Designing a minibinder for the abasic site processing protein

The target is the abasic site processing protein from Pseudomonadota, possibly a single domain of it: MCGRFALKNPKALKEAFNLADAPELKPRYNIAPTQDIAIIRFSPAGRRLSMAFWGLIPSWAKEGDKHYSTINARAETVDTKPAFRHPFKFHRCLIPTDGFYEWHEAGGIKRPHHISRQDGAPFAMAGLWDIWNGPEGEVLSCSIIVTEANQFMKRLHDRMPVILDAKDYDAWLDPENHDTASLKRLLAPAPEDLLTEWEVSRELNNPRHEGVGCALPEDR

The starting binder is: QDFDDDEDFFKILLQAFYSLSQILGEKYLDDDEVISMSQLRKLAKKFANKHFGGDWDKMMEFVLQ

Predicted complex (target, then binder):
Amino acid sequence: MCGRFALKNPKALKEAFNLADAPELKPRYNIAPTQDIAIIRFSPAGRRLSMAFWGLIPSWAKEGDKHYSTINARAETVDTKPAFRHPFKFHRCLIPTDGFYEWHEAGGIKRPHHISRQDGAPFAMAGLWDIWNGPEGEVLSCSIIVTEANQFMKRLHDRMPVILDAKDYDAWLDPENHDTASLKRLLAPAPEDLLTEWEVSRELNNPRHEGVGCALPEDR
Amino acid sequence: QDFDDDEDFFKILLQAFYSLSQILGEKYLDDDEVISMSQLRKLAKKFANKHFGGDWDKMMEFVLQ
Repeated sequence: MCGRFALKNPKALKEAFNLADAPELKPRYNIAPTQDIAIIRFSPAGRRLSMAFWGLIPSWAKEGDKHYSTINARAETVDTKPAFRHPFKFHRCLIPTDGFYEWHEAGGIKRPHHISRQDGAPFAMAGLWDIWNGPEGEVLSCSIIVTEANQFMKRLHDRMPVILDAKDYDAWLDPENHDTASLKRLLAPAPEDLLTEWEVSRELNNPRHEGVGCALPEDR
Repeated sequence: QDFDDDEDFFKILLQAFYSLSQILGEKYLDDDEVISMSQLRKLAKKFANKHFGGDWDKMMEFVLQ
């Protein structure tokens, strides 16, 4: 499960993703499920950043007993699961981040670790979005696509987010690209040498905790 | 606060159980399954029974910290 991440330097997104416009975003160090998160989608005017509810709501969800997808979509079944097969074909996005968190058990205690690129640069997790027509209007929601961990990540956890290479952004974002076999091949684990990690304070466990201290290395 | 009646209550429970799944290493929620409000209420009751002796108010106080 990929259930926590950061966007510590949101000002870097415009250049890193060649955005048409980038609204001013506050730095975030402990982004949790059910919060609004930044997504990047195709538009005719260029790549656009929007805010989406993290917890995909399928467009077919009923008003009487609201249905939410979980926060992730498994790459292995994303093309067949009822909540994800239509978004995978038509509603793809990038979810920008500069670090995500995973918990690792050591000495009988689960401890959070910050995972990022070695240079700390922003990268894109592969995402899906959908629009649910609720009683108070349209709700834009999203989910992160996850795959099996590479050997680096297996030291910490058995799953990882799909991290897209920048060369694949256009093919992934193109709403007219319906070649789901080709798209599914992009959902591989990241290269073994892409990422680095360090342990952070267990104060991260509380999703309401925020600030630069969330991402600082913990001496143990 | 009225934890039974609105969208904010559902979001609080959902966030709590995703966080607890990561922190405790127990699978309370599947990462790629749709969950309804009624299913989430059942999960919360089961969690309260296991960890709080069925004391719903104590479980909610813990979740809302």

All structures and changes in binding described here come from computation, not measurement.

1. From what the model says, E7H+F10L likely diminishes binding. Both positions lie in the binder's first helix and start out touching the target's Y68, E7 through a hydrogen bond and F10 through packing. Afterwards, H7 rests against the target's K66 and L10 against its H67, and neither holds Y68. Giving up that tyrosine may be the cost, though the two replacements cannot be judged separately. The starting design remains the running best.

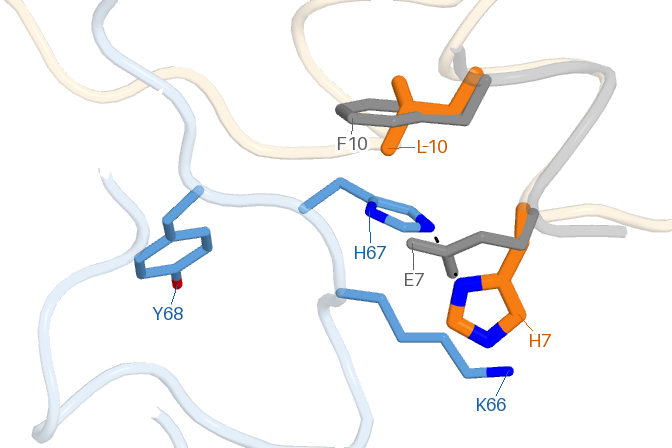
E7H+F10L beside the target's K66, H67 and Y68, with old side chains in gray, new ones in orange and target residues in blue. Throughout, dashed lines are the polar contacts of just the one model drawn; the text goes by what most predictions agree on, which may be fewer bonds.

2. Let's talk about S38T. It makes essentially no difference to predicted binding. Position 38, in the binder's second helix, has no steady contact with the target as either serine or threonine. Threonine keeps the hydroxyl and adds a methyl group, which apparently finds nothing to pack against. The running best keeps S38.

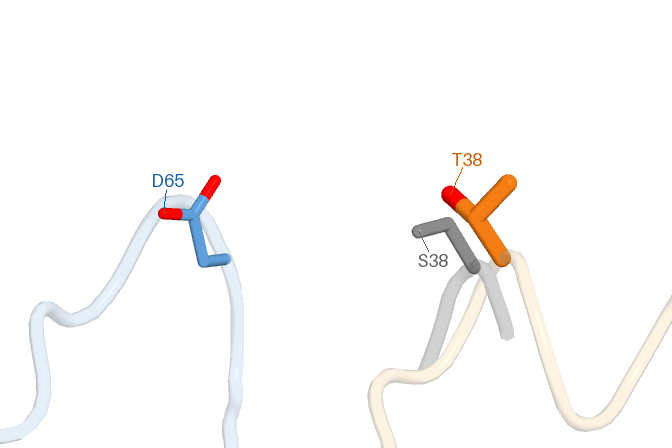
S38T, shown with the target's D65.

3. In terms of predicted binding, G25E+V34Y is a large step backward from the running best. Both are loop positions in the binder: G25 only grazes the target's K110, while V34 lies against its H67, Y68 and S69. The variant cannot be placed on the target with confidence, so there are no new contacts to read. Tyrosine might crowd the valine's site, or the loop might need glycine's backbone freedom. Neither replacement is kept.

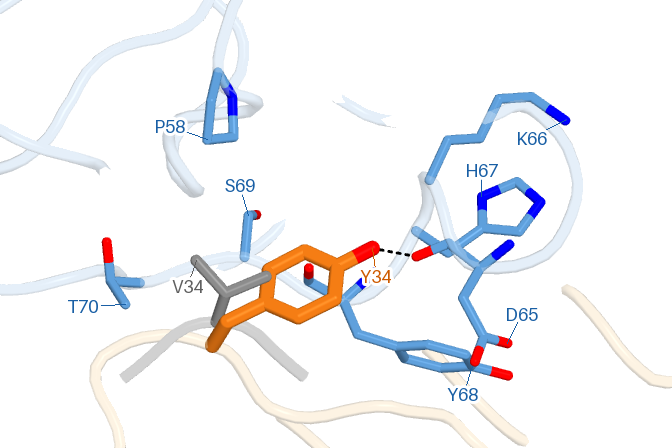
V34Y, with the target's P58 and the stretch from D65 to T70.

4. In the Q22H variant, recognition of the target is predicted to be much poorer. Q22, in the binder's first helix, packs against the target's M1, G3 and W103. Histidine keeps M1 and W103 but misses G3, and the binder's neighboring I23 loses touch with W103. A rigid ring may fit this spot less well than glutamine's long, flexible, neutral side chain. Q22 stays.

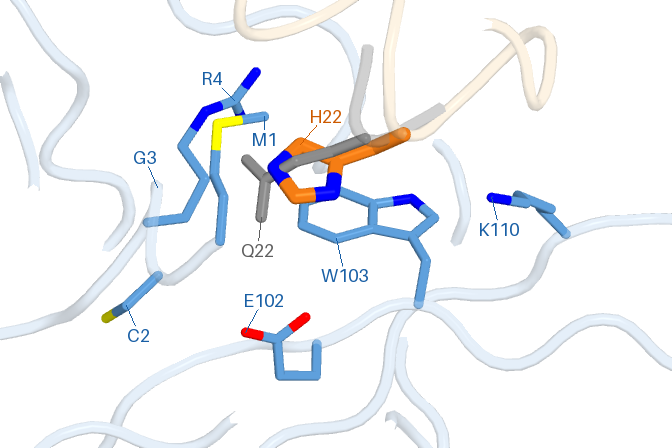
Q22H among target residues including M1, G3, R4 and W103.

5. What Y18H produces, where the target is concerned, is weaker predicted binding. Y18, on the binder's first helix, sits against a largely nonpolar patch formed by the target's M1, P33 and I71. Histidine touches all of these and adds the target's S69, so lost contacts do not explain the result. More likely, a smaller and more polar ring is a poorer partner for this surface. The replacement is dropped.

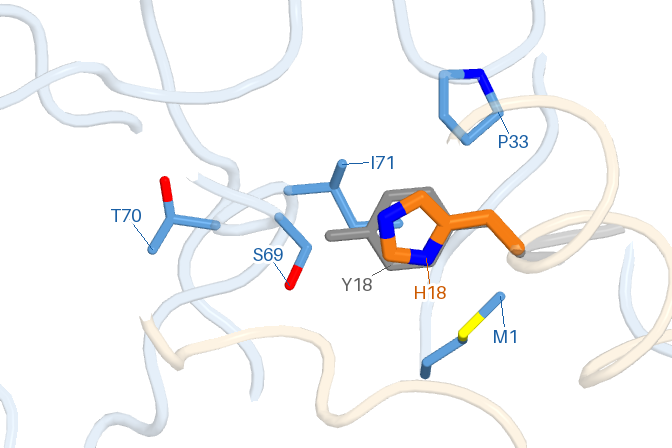
Y18H with the target's M1, P33, S69, T70 and I71.

6. In comparison to the running best, the binder carrying I23Y shows a loss of predicted affinity. I23, in the first helix, packs against the target's W103 and N205, whereas tyrosine finds no steady partner, and the whole binder shifts. Binder residues L14 and F17 gain contact with the target's H67, but Y18 leaves the target's M1 and S19 loses its hydrogen bond to the target's R4. The long ring seems unable to stand in for isoleucine's compact shape, and I23 is retained.

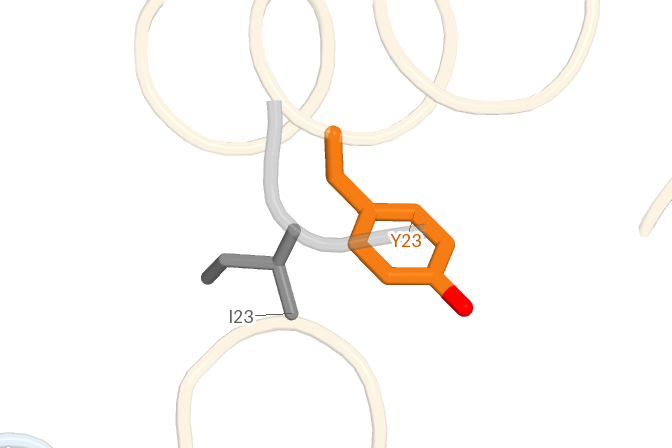
I23Y, with the old binder laid onto the new pose and no target residue close enough to be drawn.

7. From what the model says, I35H likely weakens binding. In the binder's loop, I35 only brushes the target's K66, H67 and Y68. With histidine, the backbone at this position forms a hydrogen bond to the backbone of the target's S69. The binder's F10 also reaches S69, while its D32 loses contact with the target's F84. The histidine side chain gains no steady packing, which may be why the new bond is not enough. The running best is unchanged.

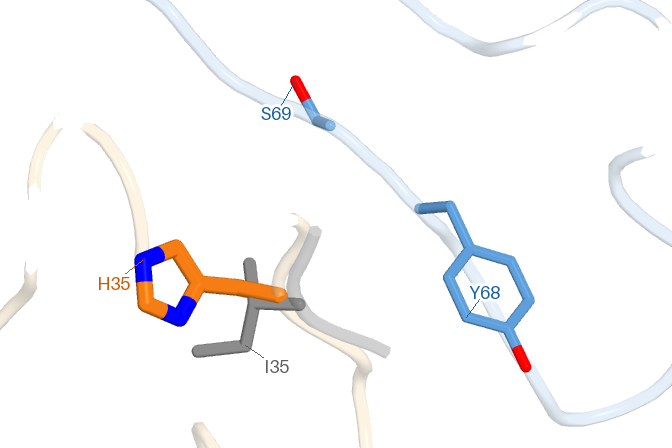
I35H beside the target's Y68 and S69.

8. Let's talk about Y18F+L64F. The pair is predicted to help binding. F18 keeps the tyrosine's packing against the target's M1, P33 and I71 and adds S69. Histidine makes those same contacts in design 5, which suggests that the ring's nonpolar character matters.

In the binder's third helix, L64 offers only a backbone hydrogen bond to the target's R208. F64 bonds through its backbone to N206 instead and packs against P207 and R208, whose ring and long side chain are good surfaces for an aromatic group. The binder's D31 and E33 also gain contacts with the target's I71 and S69, respectively, though I23 leaves W103. Either replacement could drive the gain, and both enter the new running best.

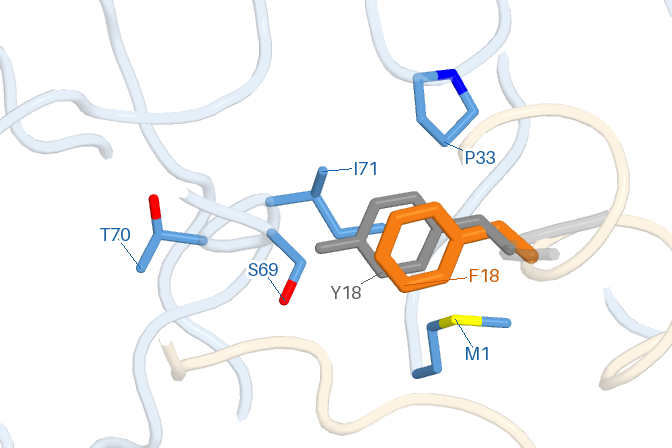
Y18F with the target's M1, P33, S69, T70 and I71.

9. In terms of computed binding, Q22D+I35F falls far behind the running best. The shorter, charged D22 keeps the target's W103 and forms a salt bridge with its R4, but no longer packs against its M1. The binder's D31 loses M1 too. At position 35, a backbone hydrogen bond moves from the target's H67 to its Y68. Given design 4, the loss of Q22 is the likelier cause, although this pair cannot establish that. Both replacements are set aside.

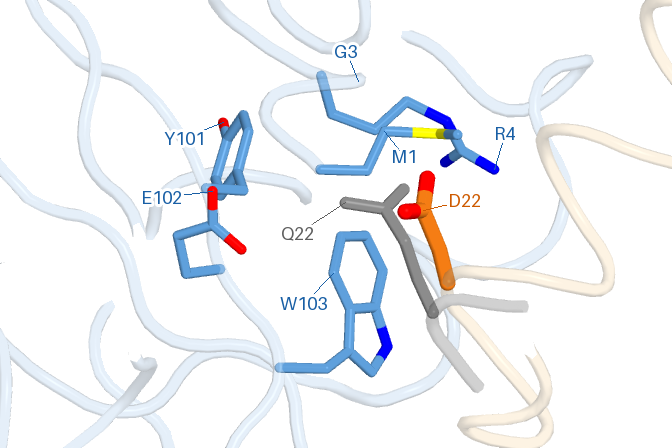
Q22D among target residues including M1, R4 and W103.

10. In the L14T variant, modelled recognition of the target is better. Position 14, in the binder's first helix, packs against the target's T34 both before and after. Elsewhere, binder residues F10, I23 and D31 gain packing with the target's S69, W103 and R74, respectively, while K11 loses the target's F53 and Q15 loses its A32 and P207. A smaller side chain may let the helix settle differently, but the contacts give no clear explanation. L14T is carried into the running best.

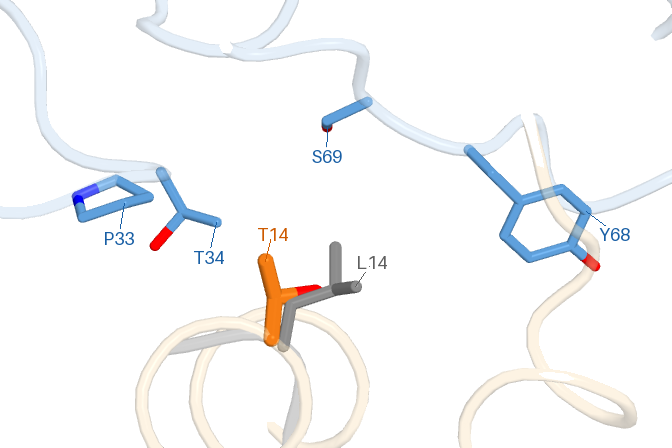
L14T with the target's P33, T34, Y68 and S69.

11. What Q22D+Q65N produces is much weaker predicted binding to the target. D22 again keeps W103, but gives up the glutamine's packing against the target's M1 and G3. Position 65, the binder's last residue, barely reaches the target with either side chain. Q22D is therefore the more plausible cause: every replacement tried at 22 accompanies a large loss, suggesting that glutamine's length, flexibility and neutrality all suit the site. The running best stands.

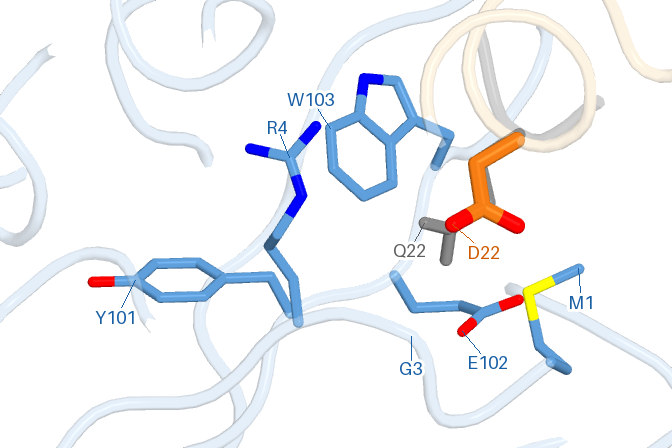
Q22D with the target's M1, G3, R4, Y101, E102 and W103.

12. In comparison to the running best, the binder carrying K11E+I23L shows a large loss of computed affinity. In the first helix, K11 packs against the target's T34, and I23 against its W103 and N205. Glutamate reverses the charge at 11, and leucine moves the side chain's branch point at 23. No reliable arrangement of the complex emerges, so contacts cannot tell us which change does the damage. Neither goes forward.

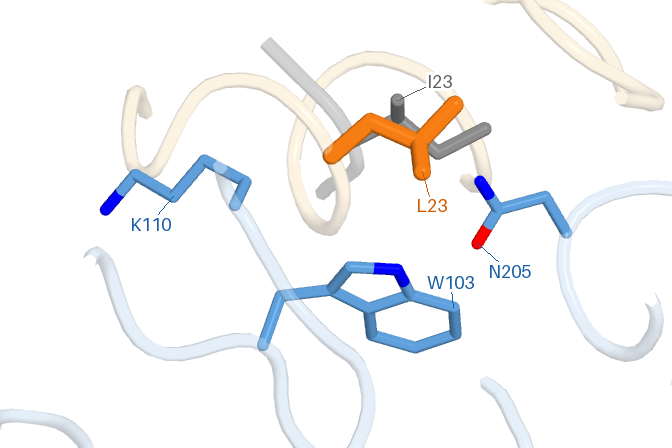
I23L, with the variant laid onto the earlier design's pose, beside the target's W103, K110 and N205.

13. From what the model says, F10L+S19D likely reduces binding a great deal. In the running best, F10 packs against the target's S69, and S19, further along the same helix, forms a hydrogen bond with the target's R4. Aspartate might seem a natural partner for arginine, yet this variant also has no trustworthy placement on the target. F10L appears in the weaker design 1 as well, but it is never tested alone, so the cause stays open. F10 and S19 remain.

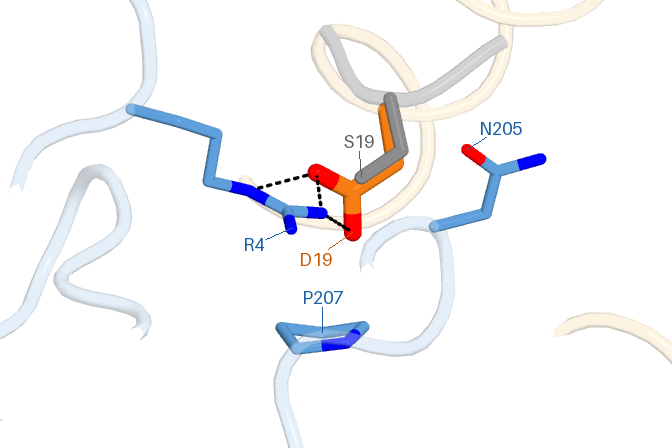
S19D with the target's R4, N205 and P207.

14. Let's talk about I35F+M37L. Together they improve predicted binding. Where I35 only skims the target's Y68, F35 packs against its S69, T70 and I71 and forms a backbone-to-backbone hydrogen bond with S69. In the second helix, M37 has no steady contact, whereas L37 bonds backbone to backbone with the target's H67. The binder's E33 adds a backbone hydrogen bond to the target's T70.

Histidine also makes the S69 bond in design 7, so the added nonpolar packing may be what matters here. However, F35 accompanies a large loss in design 9, and the credit must go to the pair. This becomes the running best.

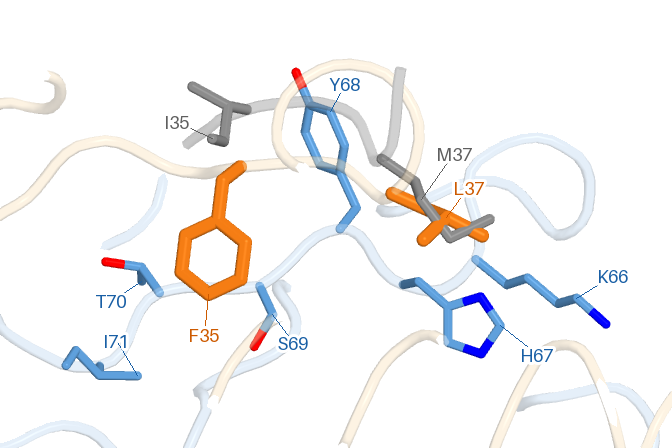
I35F+M37L along the target's stretch from K66 to I71.

15. In terms of predicted binding, I23V+F64Y is a long step back from the running best. The smaller V23 keeps the target's N205 but no longer reaches W103. Y64, with its added hydroxyl, loses the packing against the target's P207 and R208, and its backbone hydrogen bond moves from N206 to R208. The binder's D31 also loses its salt bridge with the target's R74 and its hydrogen bond to the M1 backbone. Either replacement could unsettle the interface, and neither is kept.

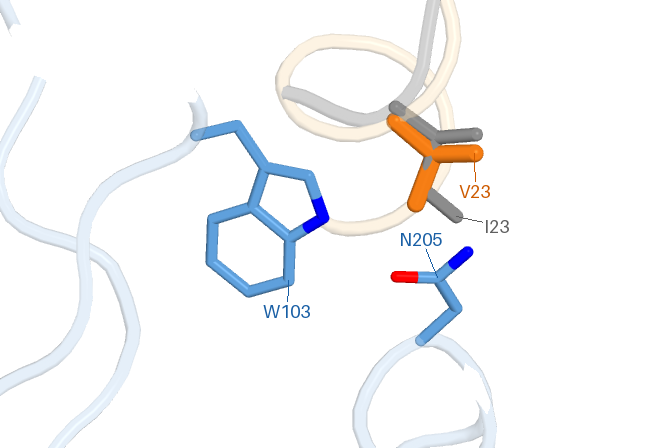
I23V beside the target's W103 and N205.

The best design overall is design 14, which carries L14T+Y18F+I35F+M37L+L64F. It is predicted to bind far better than the starting design, and its interface is modelled with confidence.

Its sequence is: QDFDDDEDFFKILTQAFFSLSQILGEKYLDDDEVFSLSQLRKLAKKFANKHFGGDWDKMMEFVFQ

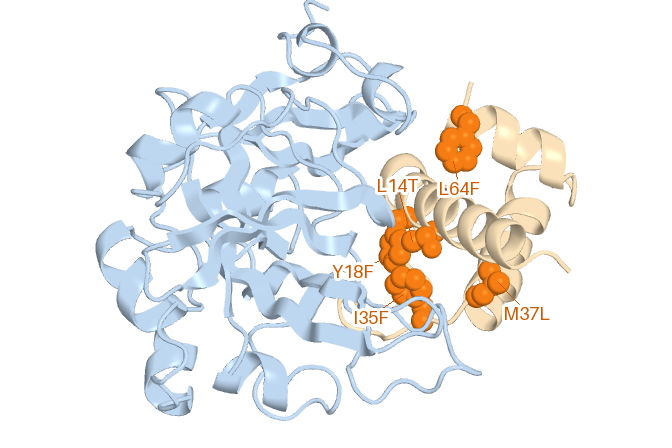
The whole final complex, with the target in pale blue, the binder in pale orange and the side chains that differ from the start as orange spheres.

The predictions favor a first helix with a nonpolar ring at 18 against the target's M1, P33 and I71, glutamine at 22 against its M1 and W103, and isoleucine at 23 against its W103 and N205. Threonine is preferred to leucine at 14, beside the target's T34, and is the only gain traced to a single replacement. The binder's F10 and K11 add packing, while its Q15 and S19 supply hydrogen bonds to the target's T34 and R4.

In the loop, the acidic D31 and D32 meet the target's basic R74, R159 and K81, although neither is tested by replacement. The predictions favor F35 together with L37, where backbone hydrogen bonds and packing, helped by E33 and V34, follow the target from H67 to I71. At the binder's far end, they favor F64, introduced with F18, against the target's P207 and R208.

The replacements to avoid, on these predictions, are histidine at 18, 22 or 35 and tyrosine at 23. Aspartate at 19 or 22, leucine at 10 or 23, valine at 23, glutamate at 11 or 25, and tyrosine at 34 or 64 also deserve caution, though each is seen only alongside another change. An extra hydrogen bond or salt bridge does not ensure better predicted binding, and the fit of the side chain appears to count for more.